Scientist: The surface this minibinder covers is a largely hydrophobic patch of helices and an adjoining loop, with a few polar side chains alongside. It belongs to a tail assembly chaperone from an unclassified Caudoviricetes virus.

The target sequence is: MSKVSVSLEAYNELNKILDDYYNLMPYSFAGAYKLRAIQGIYNEEVKLEAISPEEAVKAICLGFEVMSREEQFLNKIEKELEELITERESFLNGNPVNNKRLRTIDDRLDTYKYILKIWKEIYAPNSKVFTE

The starting binder is: MEELLDPDIDFSKLSISKLIDLAFDYNEFEESGNPEISKKYKEVKAELKKRFEGYSPLFKNLFA

Modelled complex:
Amino acid sequence: MSKVSVSLEAYNELNKILDDYYNLMPYSFAGAYKLRAIQGIYNEEVKLEAISPEEAVKAICLGFEVMSREEQFLNKIEKELEELITERESFLNGNPVNNKRLRTIDDRLDTYKYILKIWKEIYAPNSKVFTE
Amino acid sequence: MEELLDPDIDFSKLSISKLIDLAFDYNEFEESGNPEISKKYKEVKAELKKRFEGYSPLFKNLFA
Repeated sequence: MSKVSVSLEAYNELNKILDDYYNLMPYSFAGAYKLRAIQGIYNEEVKLEAISPEEAVKAICLGFEVMSREEQFLNKIEKELEELITERESFLNGNPVNNKRLRTIDDRLDTYKYILKIWKEIYAPNSKVFTE
Repeated sequence: MEELLDPDIDFSKLSISKLIDLAFDYNEFEESGNPEISKKYKEVKAELKKRFEGYSPLFKNLFA
């Protein structure tokens, strides 16, 4: 089992959580703070903003590391693409009155899709998530 | 202590949160040398390992 690759935000969030539980348990057995953190996640006593509870438990159990710069770039582009798709659908489901905004959205969508295609061909040829 | 030695406890029916509580309780009283505490402690650890099947790095270091 390999370490879980997580976003920088999730990495910082997980380390903060683990540090908080570690500092609460000065004389416990090895790994005790990890069990308490997992318990806190299951009990919804821990605020998780950057990572799902299921992924957080997995990351604590297996170890976690920050995504590579290449993975971080890919994830940022994917997020921007999802936001543009959501914006486009909201615009079309409303009564659109600004065709300039729609053309801008479509131009950006085409640009991001092209960037993702080139990026995957050069840096992550095994990633298939964005082939539509 | 009396609760920890309840012979009717079925660890397989308890939540992960409760199992973790029991693990800490059994660990606290294991130094007493009571063989039933040691037996129950091993049982609760085995159930936790089962619940987290596939997450072996945690359990290689946990309770060691």

What holds them together?

Colleague: Every structure and binding change here is computed, not measured. On the binder's first helix, Ser17 hydrogen-bonds to target Gln39 and Asn43, Asp21 forms a salt bridge with target Arg36, and Ile20 and Phe24 lie against target Leu35. Farther along, binder Phe52, Tyr55 and Phe63 cover a surface that includes target Phe29, Tyr42 and Cys61.

Scientist: Binder Ser17 has those hydrogen bonds, and Phe63 rests on target Phe29 and Leu35. Is the Ser17Gln + Phe63Trp mutant going to bind worse?

Colleague: Yes, it is predicted to be far worse, so the starting design remains the running best. No reliable bound arrangement emerges. Both replacements are larger and may crowd their sites, but their effects can't be separated.

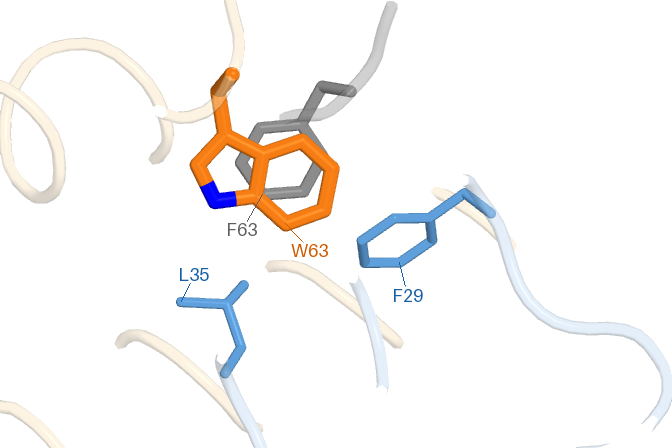
Binder Phe63Trp beside target Phe29 and Leu35, with the old side chain gray, the new one orange and target residues blue. In every panel, a dashed line is a polar contact in that particular model; only those that persist from model to model count as bonds in the text.

Scientist: Binder Phe24 touches target Met25, Phe29, Ala32, Leu35 and Arg36, while Leu58 meets target Lys34 and Cys61. Phe24Arg + Leu58Phe: good idea or bad idea for binding?

Colleague: Bad idea; predicted binding drops steeply, and the binder can't be placed with confidence. Arginine would bring positive charge onto a greasy patch next to target Arg36, which may be part of the cost.

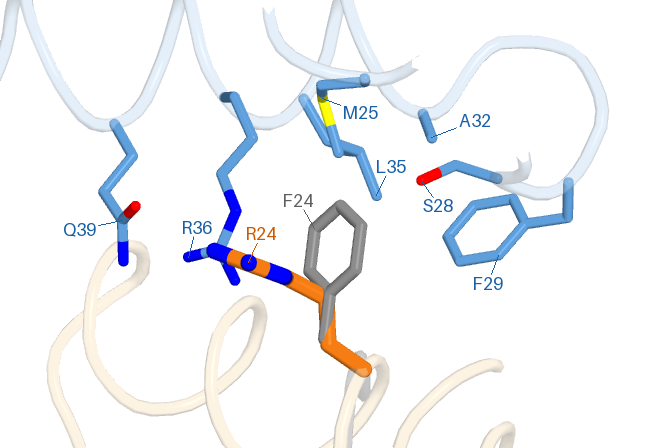
Binder Phe24Arg among target Met25, Phe29, Leu35 and Arg36.

Scientist: Binder Phe24 and Phe63 both contact target Phe29 and Leu35. What's the likely effect of Phe24Ser + Phe63Arg?

Colleague: Likely a large loss in binding, according to the prediction. There is no trustworthy complex to inspect, but exchanging both rings for a small polar group and a charged one probably leaves that hydrophobic surface poorly covered.

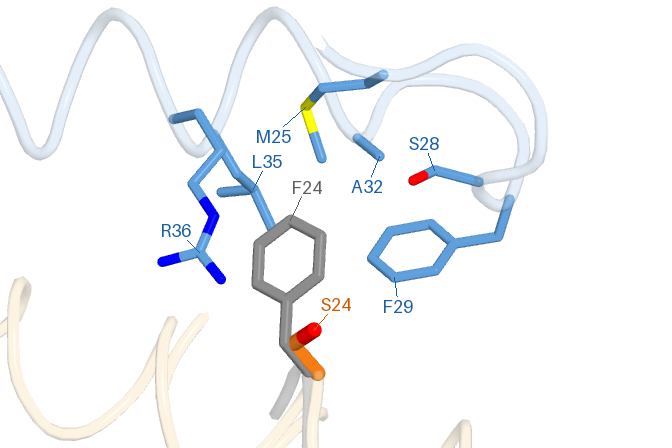
Binder Phe24Ser with target Phe29, Ala32, Leu35 and Arg36.

Scientist: Binder Ile16 leans on target Tyr42, and Ala23, in the same helix, has no lasting target contact. Is Ile16Val + Ala23Val going to bind worse?

Colleague: No, it is predicted to bind better, and it becomes the running best. Val16 still meets target Tyr42, and Val23 reaches target Phe29. That added nonpolar contact may outweigh what goes: binder Pro57 leaves target Leu62, and binder Leu58 loses its backbone hydrogen bond to target Cys61.

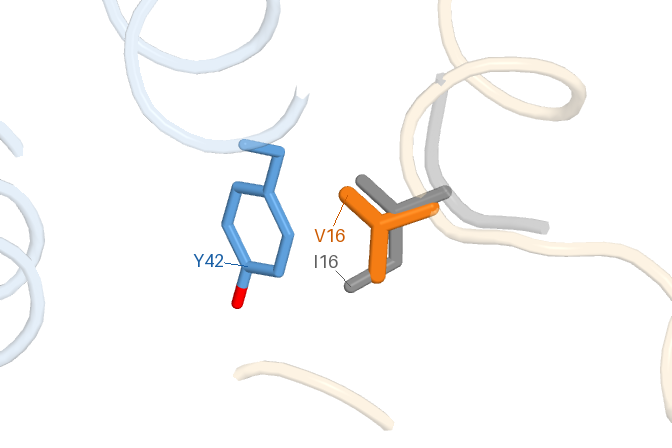
Binder Ile16Val next to target Tyr42.

Scientist: Binder Ser17 bonds to target Gln39 and Asn43, Ile20 sits against target Leu35, Ile38 and Gln39, and binder Leu62 now has no steady partner. Is Ser17Met + Ile20Met + Leu62Ile a good idea or a bad one?

Colleague: A bad one; modelled binding falls sharply, with no dependable placement. Methionine lacks serine's hydroxyl, and long, flexible side chains may fit poorly where the helix approaches the target.

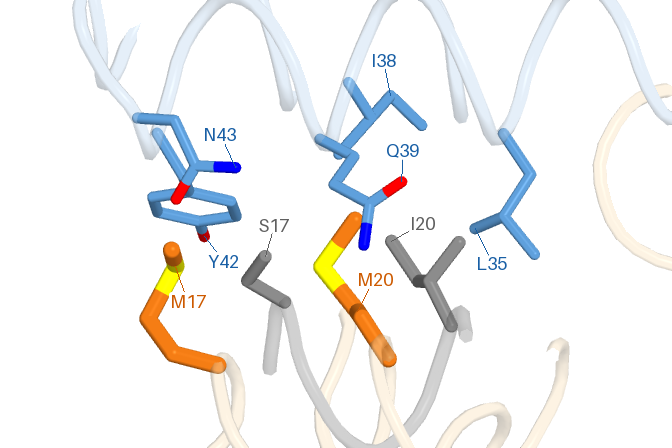
Binder Ser17Met and Ile20Met near target Leu35, Ile38, Gln39 and Asn43.

Scientist: Binder Glu2, in a loop, has no regular target contact, and Val16 touches target Tyr42. What's the likely effect of Glu2Asp + Val16Ile?

Colleague: No real change is predicted, so the running best stays. Asp2 remains unengaged, Ile16 meets target Tyr42, and binder Leu62 picks up target Phe29. Position 16 seems to accept either branched residue, which suggests that Val23 supplies the earlier gain.

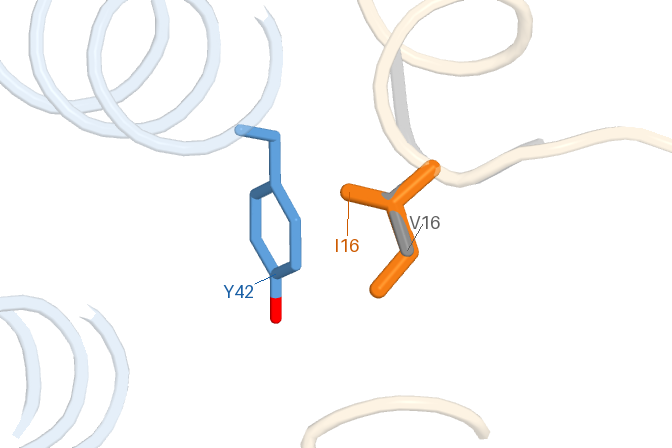
Binder Val16Ile beside target Tyr42.

Scientist: Binder Phe24 still covers the patch around target Phe29, while Leu58 in the third helix and Ala64 at the tip lack stable contacts. Will Phe24Ile + Leu58Gln + Ala64Glu bind worse?

Colleague: No, better by the prediction, and all three mutations carry forward. The binder shifts. Ile24 keeps target Phe29 and Arg36, Gln58 hydrogen-bonds to the backbone of target Met1 and touches target Leu62, and Glu64 grazes target Ala30. Binder Phe59 gains target Leu35 and Cys61, and binder Leu62 forms a backbone hydrogen bond with target Gly31, though binder Phe52 leaves target Val57. The benefit plausibly comes from reseating the third helix, but no single mutation can take the credit.

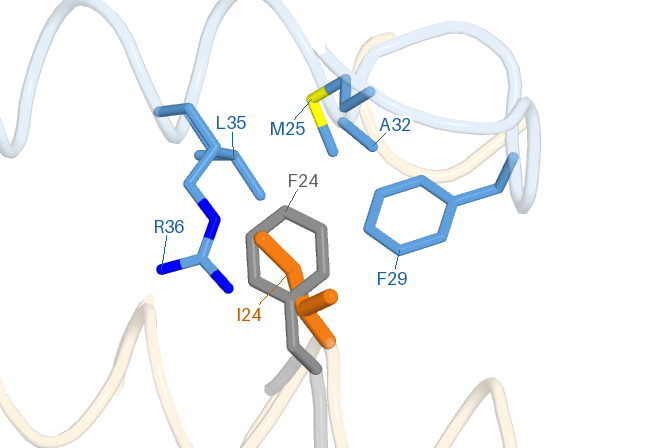
Binder Phe24Ile among target Met25, Phe29, Leu35 and Arg36.

Scientist: Binder Ser17 keeps its bonds to target Gln39 and Asn43, and Ile20 contacts target Leu35 and Gln39. Ser17Asn + Ile20Gln: good idea or bad?

Colleague: Bad; expected binding is much weaker, and the docking is uncertain. Asparagine can hydrogen-bond, but its reach differs from serine's, and glutamine probably makes a poor neighbour for the nonpolar target Leu35.

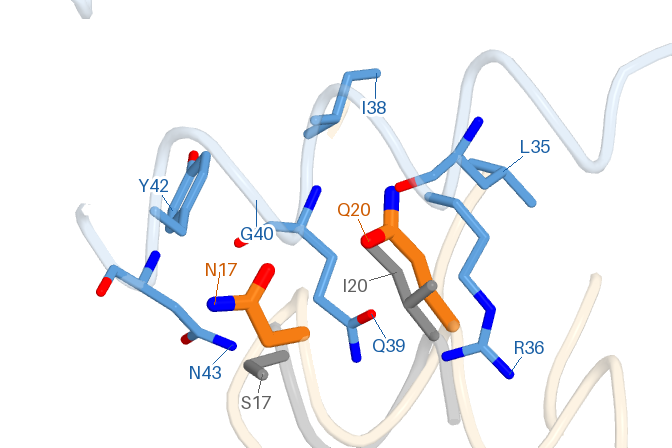
Binder Ser17Asn and Ile20Gln with target Leu35, Gln39 and Asn43.

Scientist: Binder Tyr41 brushes target Phe29, binder Gly54 brushes target Met1, and binder Phe59 lies on target Leu35 and Cys61. What should we expect from Tyr41Ala + Gly54Pro + Phe59Tyr?

Colleague: A large drop in binding is expected. None of the new residues holds a target contact, and the backbone bond to target Gly31 disappears, although binder Phe52 regains target Val57. Tyrosine's hydroxyl may be costly to bury, or proline may distort the loop before the third helix.

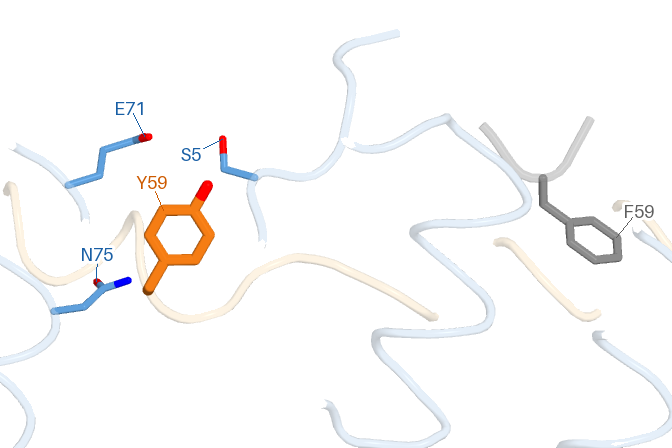
Binder Phe59Tyr shown with target Ser5, Glu71 and Asn75.

Scientist: Binder Ile24 meets target Phe29 and Arg36, Phe52 in the second helix meets target Tyr42 and Cys61, and binder Asn61 has no fixed partner. Is Ile24Phe + Phe52Leu + Asn61Glu going to bind worse?

Colleague: Yes, computed binding is worse. Phe24 recovers its broad footprint, but Leu52 only skims its site and Glu61 just reaches target Gly31. Binder Tyr55 and Gln58 both lose target Leu62, and the bond to target Met1 goes. More contact at one spot apparently can't offset loosening elsewhere.

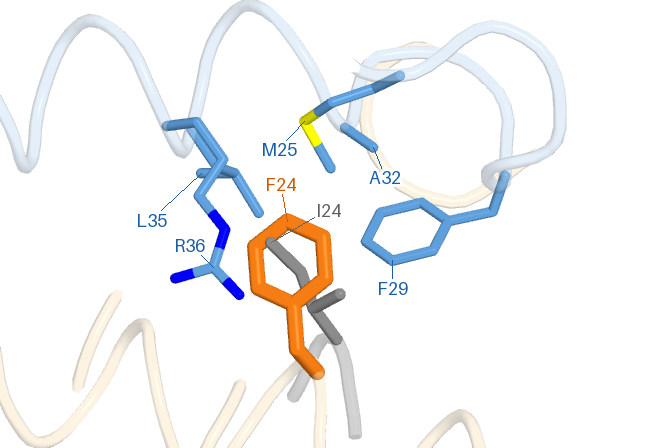
Binder Ile24Phe among target Met25, Phe29, Ala32, Leu35 and Arg36.

Scientist: Binder Phe52 and Phe59 share target Cys61, and touch target Tyr42 and Leu35 respectively. Phe52Ser + Phe59Asp: good or bad for binding?

Colleague: Bad; predicted affinity plunges, and no convincing complex forms. Serine would leave much of a ring's space empty, and aspartate would put a charge against nonpolar surface.

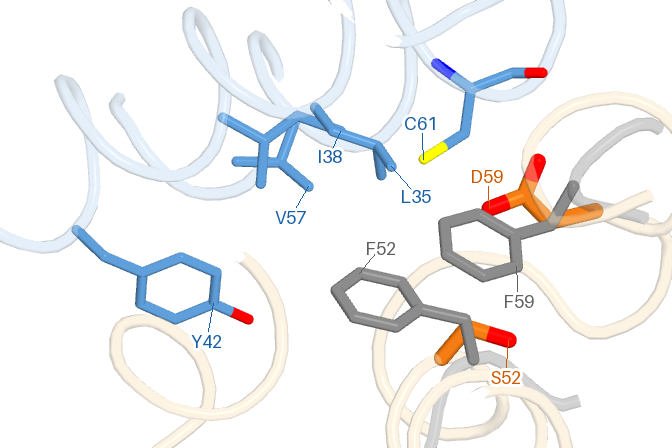
Binder Phe52Ser and Phe59Asp near target Leu35, Tyr42 and Cys61.

Scientist: With binder Ser17 bonded to target Gln39 and Asn43, and Phe63 against target Phe29 and Leu35, what's the likely effect of Ser17Val + Phe63Ser?

Colleague: Binding is predicted to be much weaker, with the binder's position unresolved. The pair removes a hydroxyl from a polar site and adds one at a hydrophobic site, so either mismatch could be responsible.

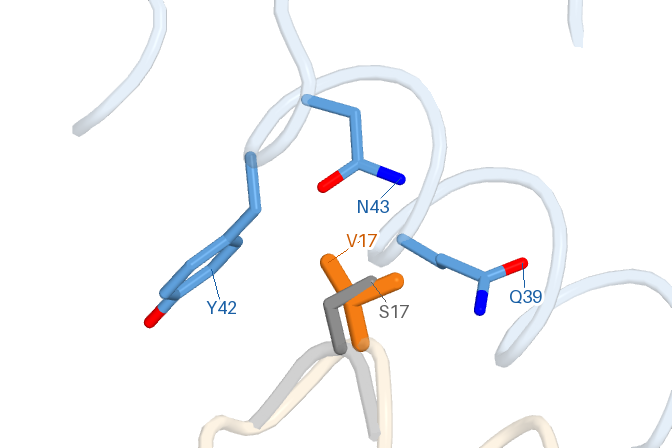
Binder Ser17Val beside target Gln39, Tyr42 and Asn43.

Scientist: Binder Tyr55, in a loop, lies across target Lys58, Cys61 and Leu62, and Phe59 covers target Leu35 and Cys61. Will the Tyr55Gln + Phe59Ile mutant bind worse?

Colleague: Yes, far worse in the prediction. Gln55 makes no lasting contact, Ile59 keeps only target Cys61, and binder Gln58 loses its bond to target Met1. The broad aromatic faces probably help seat this end of the binder.

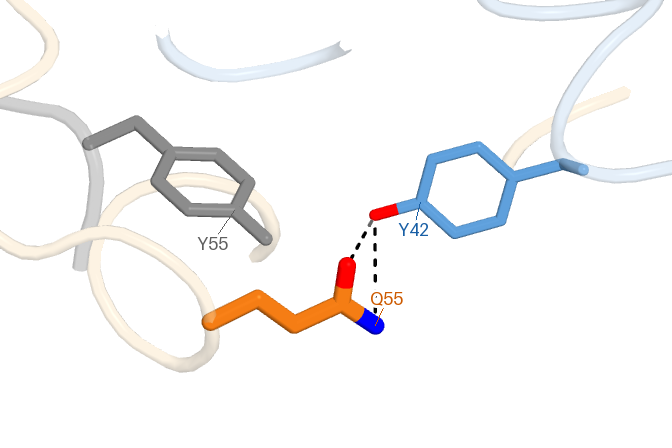
Binder Tyr55Gln shown with target Tyr42.

Scientist: Binder Ile24 rests on target Phe29 and Arg36, and Phe52 on target Tyr42 and Cys61. Is Ile24Gln + Phe52Met a good idea or a bad one?

Colleague: A bad one; computed binding falls a long way, and the new contacts can't be assigned reliably. Glutamine may be too polar here, as arginine and serine may be, while methionine lacks the ring's flat, rigid surface.

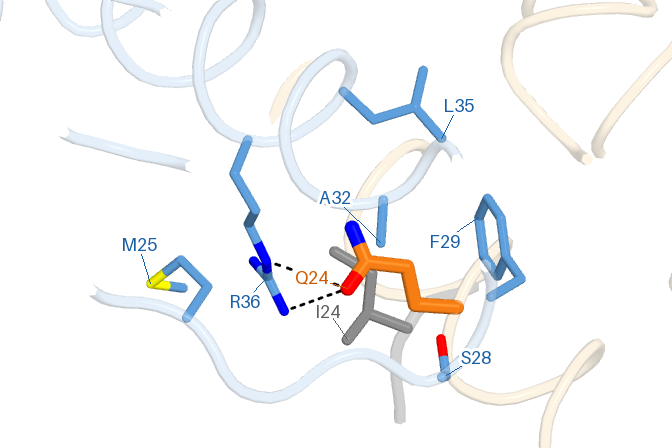
Binder Ile24Gln near target Phe29, Ala32, Leu35 and Arg36.

Scientist: Binder Ile20 touches target Leu35 and Gln39, Phe59 touches target Leu35 and Cys61, and Glu64 grazes target Ala30. What's the likely effect of Ile20Tyr + Phe59Gly + Glu64Phe?

Colleague: A severe loss in modelled binding, without a credible bound structure. Tyrosine may be too bulky at position 20, and glycine both removes a packing side chain and tends to destabilize helices.

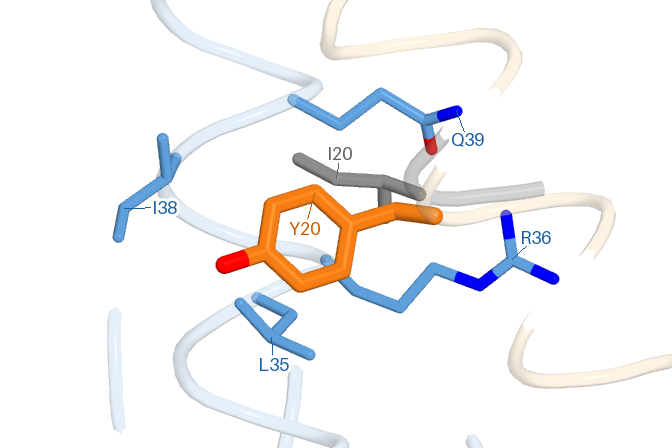
Binder Ile20Tyr among target Leu35, Arg36, Ile38 and Gln39.

Scientist: Binder Glu30 in the first helix and Lys49 in the second make no sustained contact with the target. Is Glu30Leu + Lys49Ile going to bind worse?

Colleague: No, it is expected to bind better, and it becomes the running best. Neither new residue engages the target steadily, so the contacts don't explain the gain. An effect on the binder's own fold is only a guess.

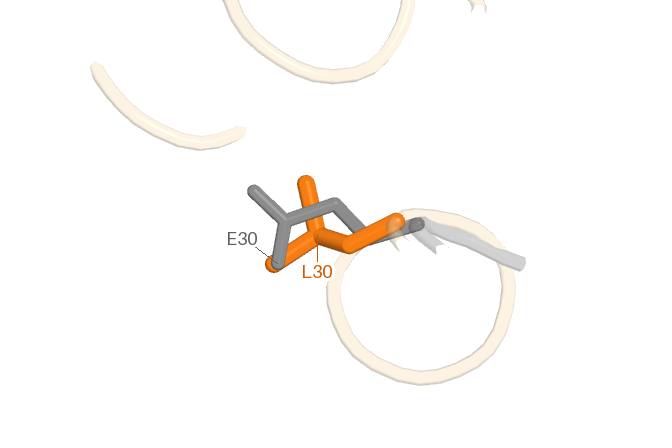
Binder Glu30Leu, with no target residue close enough to draw.

Scientist: Binder Ser17 still bonds to target Gln39 and Asn43, and Ile20 nestles against target Leu35, Ile38 and Gln39. Ser17Leu + Ile20Gln: good idea or bad?

Colleague: Bad; modelled binding drops heavily, and no clear placement emerges. Leucine can't supply serine's side-chain hydrogen bonds, and glutamine again brings an amide to a mostly nonpolar site, so both may contribute.

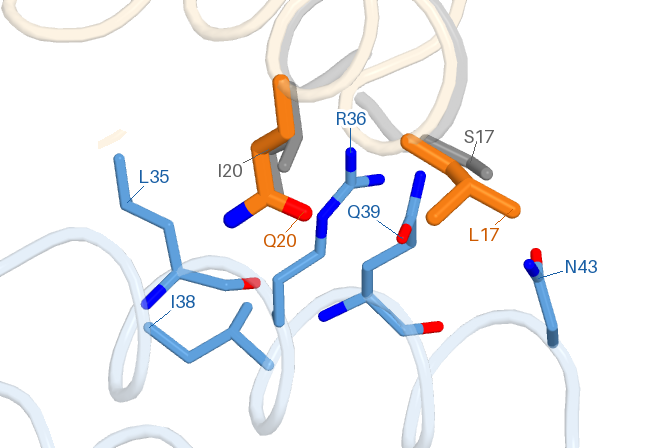
Binder Ser17Leu and Ile20Gln with target Leu35, Ile38, Gln39 and Asn43.

Scientist: Which design is best overall?

Colleague: The one carrying Ile16Val + Ala23Val + Phe24Ile + Glu30Leu + Lys49Ile + Leu58Gln + Ala64Glu. It is predicted to bind far better than the start, with a confidently modelled interface.

Its sequence is: MEELLDPDIDFSKLSVSKLIDLVIDYNEFLESGNPEISKKYKEVKAELIKRFEGYSPQFKNLFE

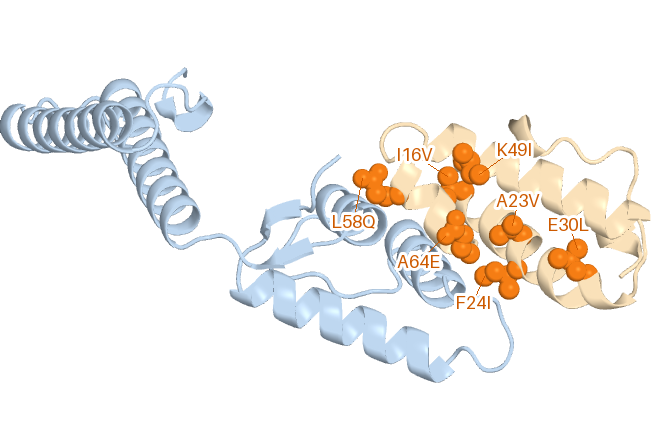
The whole final complex, with the target pale blue, the binder pale orange and side chains that differ from the start as orange spheres.

Scientist: So what does this target want from a binder?

Colleague: The predictions favor a small polar anchor beside broad hydrophobic cover. The anchor is binder Ser17, bonded to target Gln39 and Asn43, together with Asp21, which pairs with target Arg36 but is never varied. Around it, branched nonpolar residues suit the binder's first helix: valine or isoleucine at 16 for target Tyr42, isoleucine at 20 for target Leu35 and Ile38, and isoleucine at 24 for target Phe29, where phenylalanine also fits.

They also favor aromatic rings at binder positions 52, 55, 59 and 63, spanning target Phe29, Leu35, Tyr42 and Cys61. Binder Gln58 and the backbone of binder Leu62 add hydrogen bonds to the target's backbone at Met1 and Gly31.

Because the mutations come in groups, each position's preference is an inference. Still, the predicted losses argue against enlarging binder Ser17, putting bulky or polar residues at 20, placing polar or charged ones at 24, or giving up the aromatic rings that cover the target's hydrophobic patch.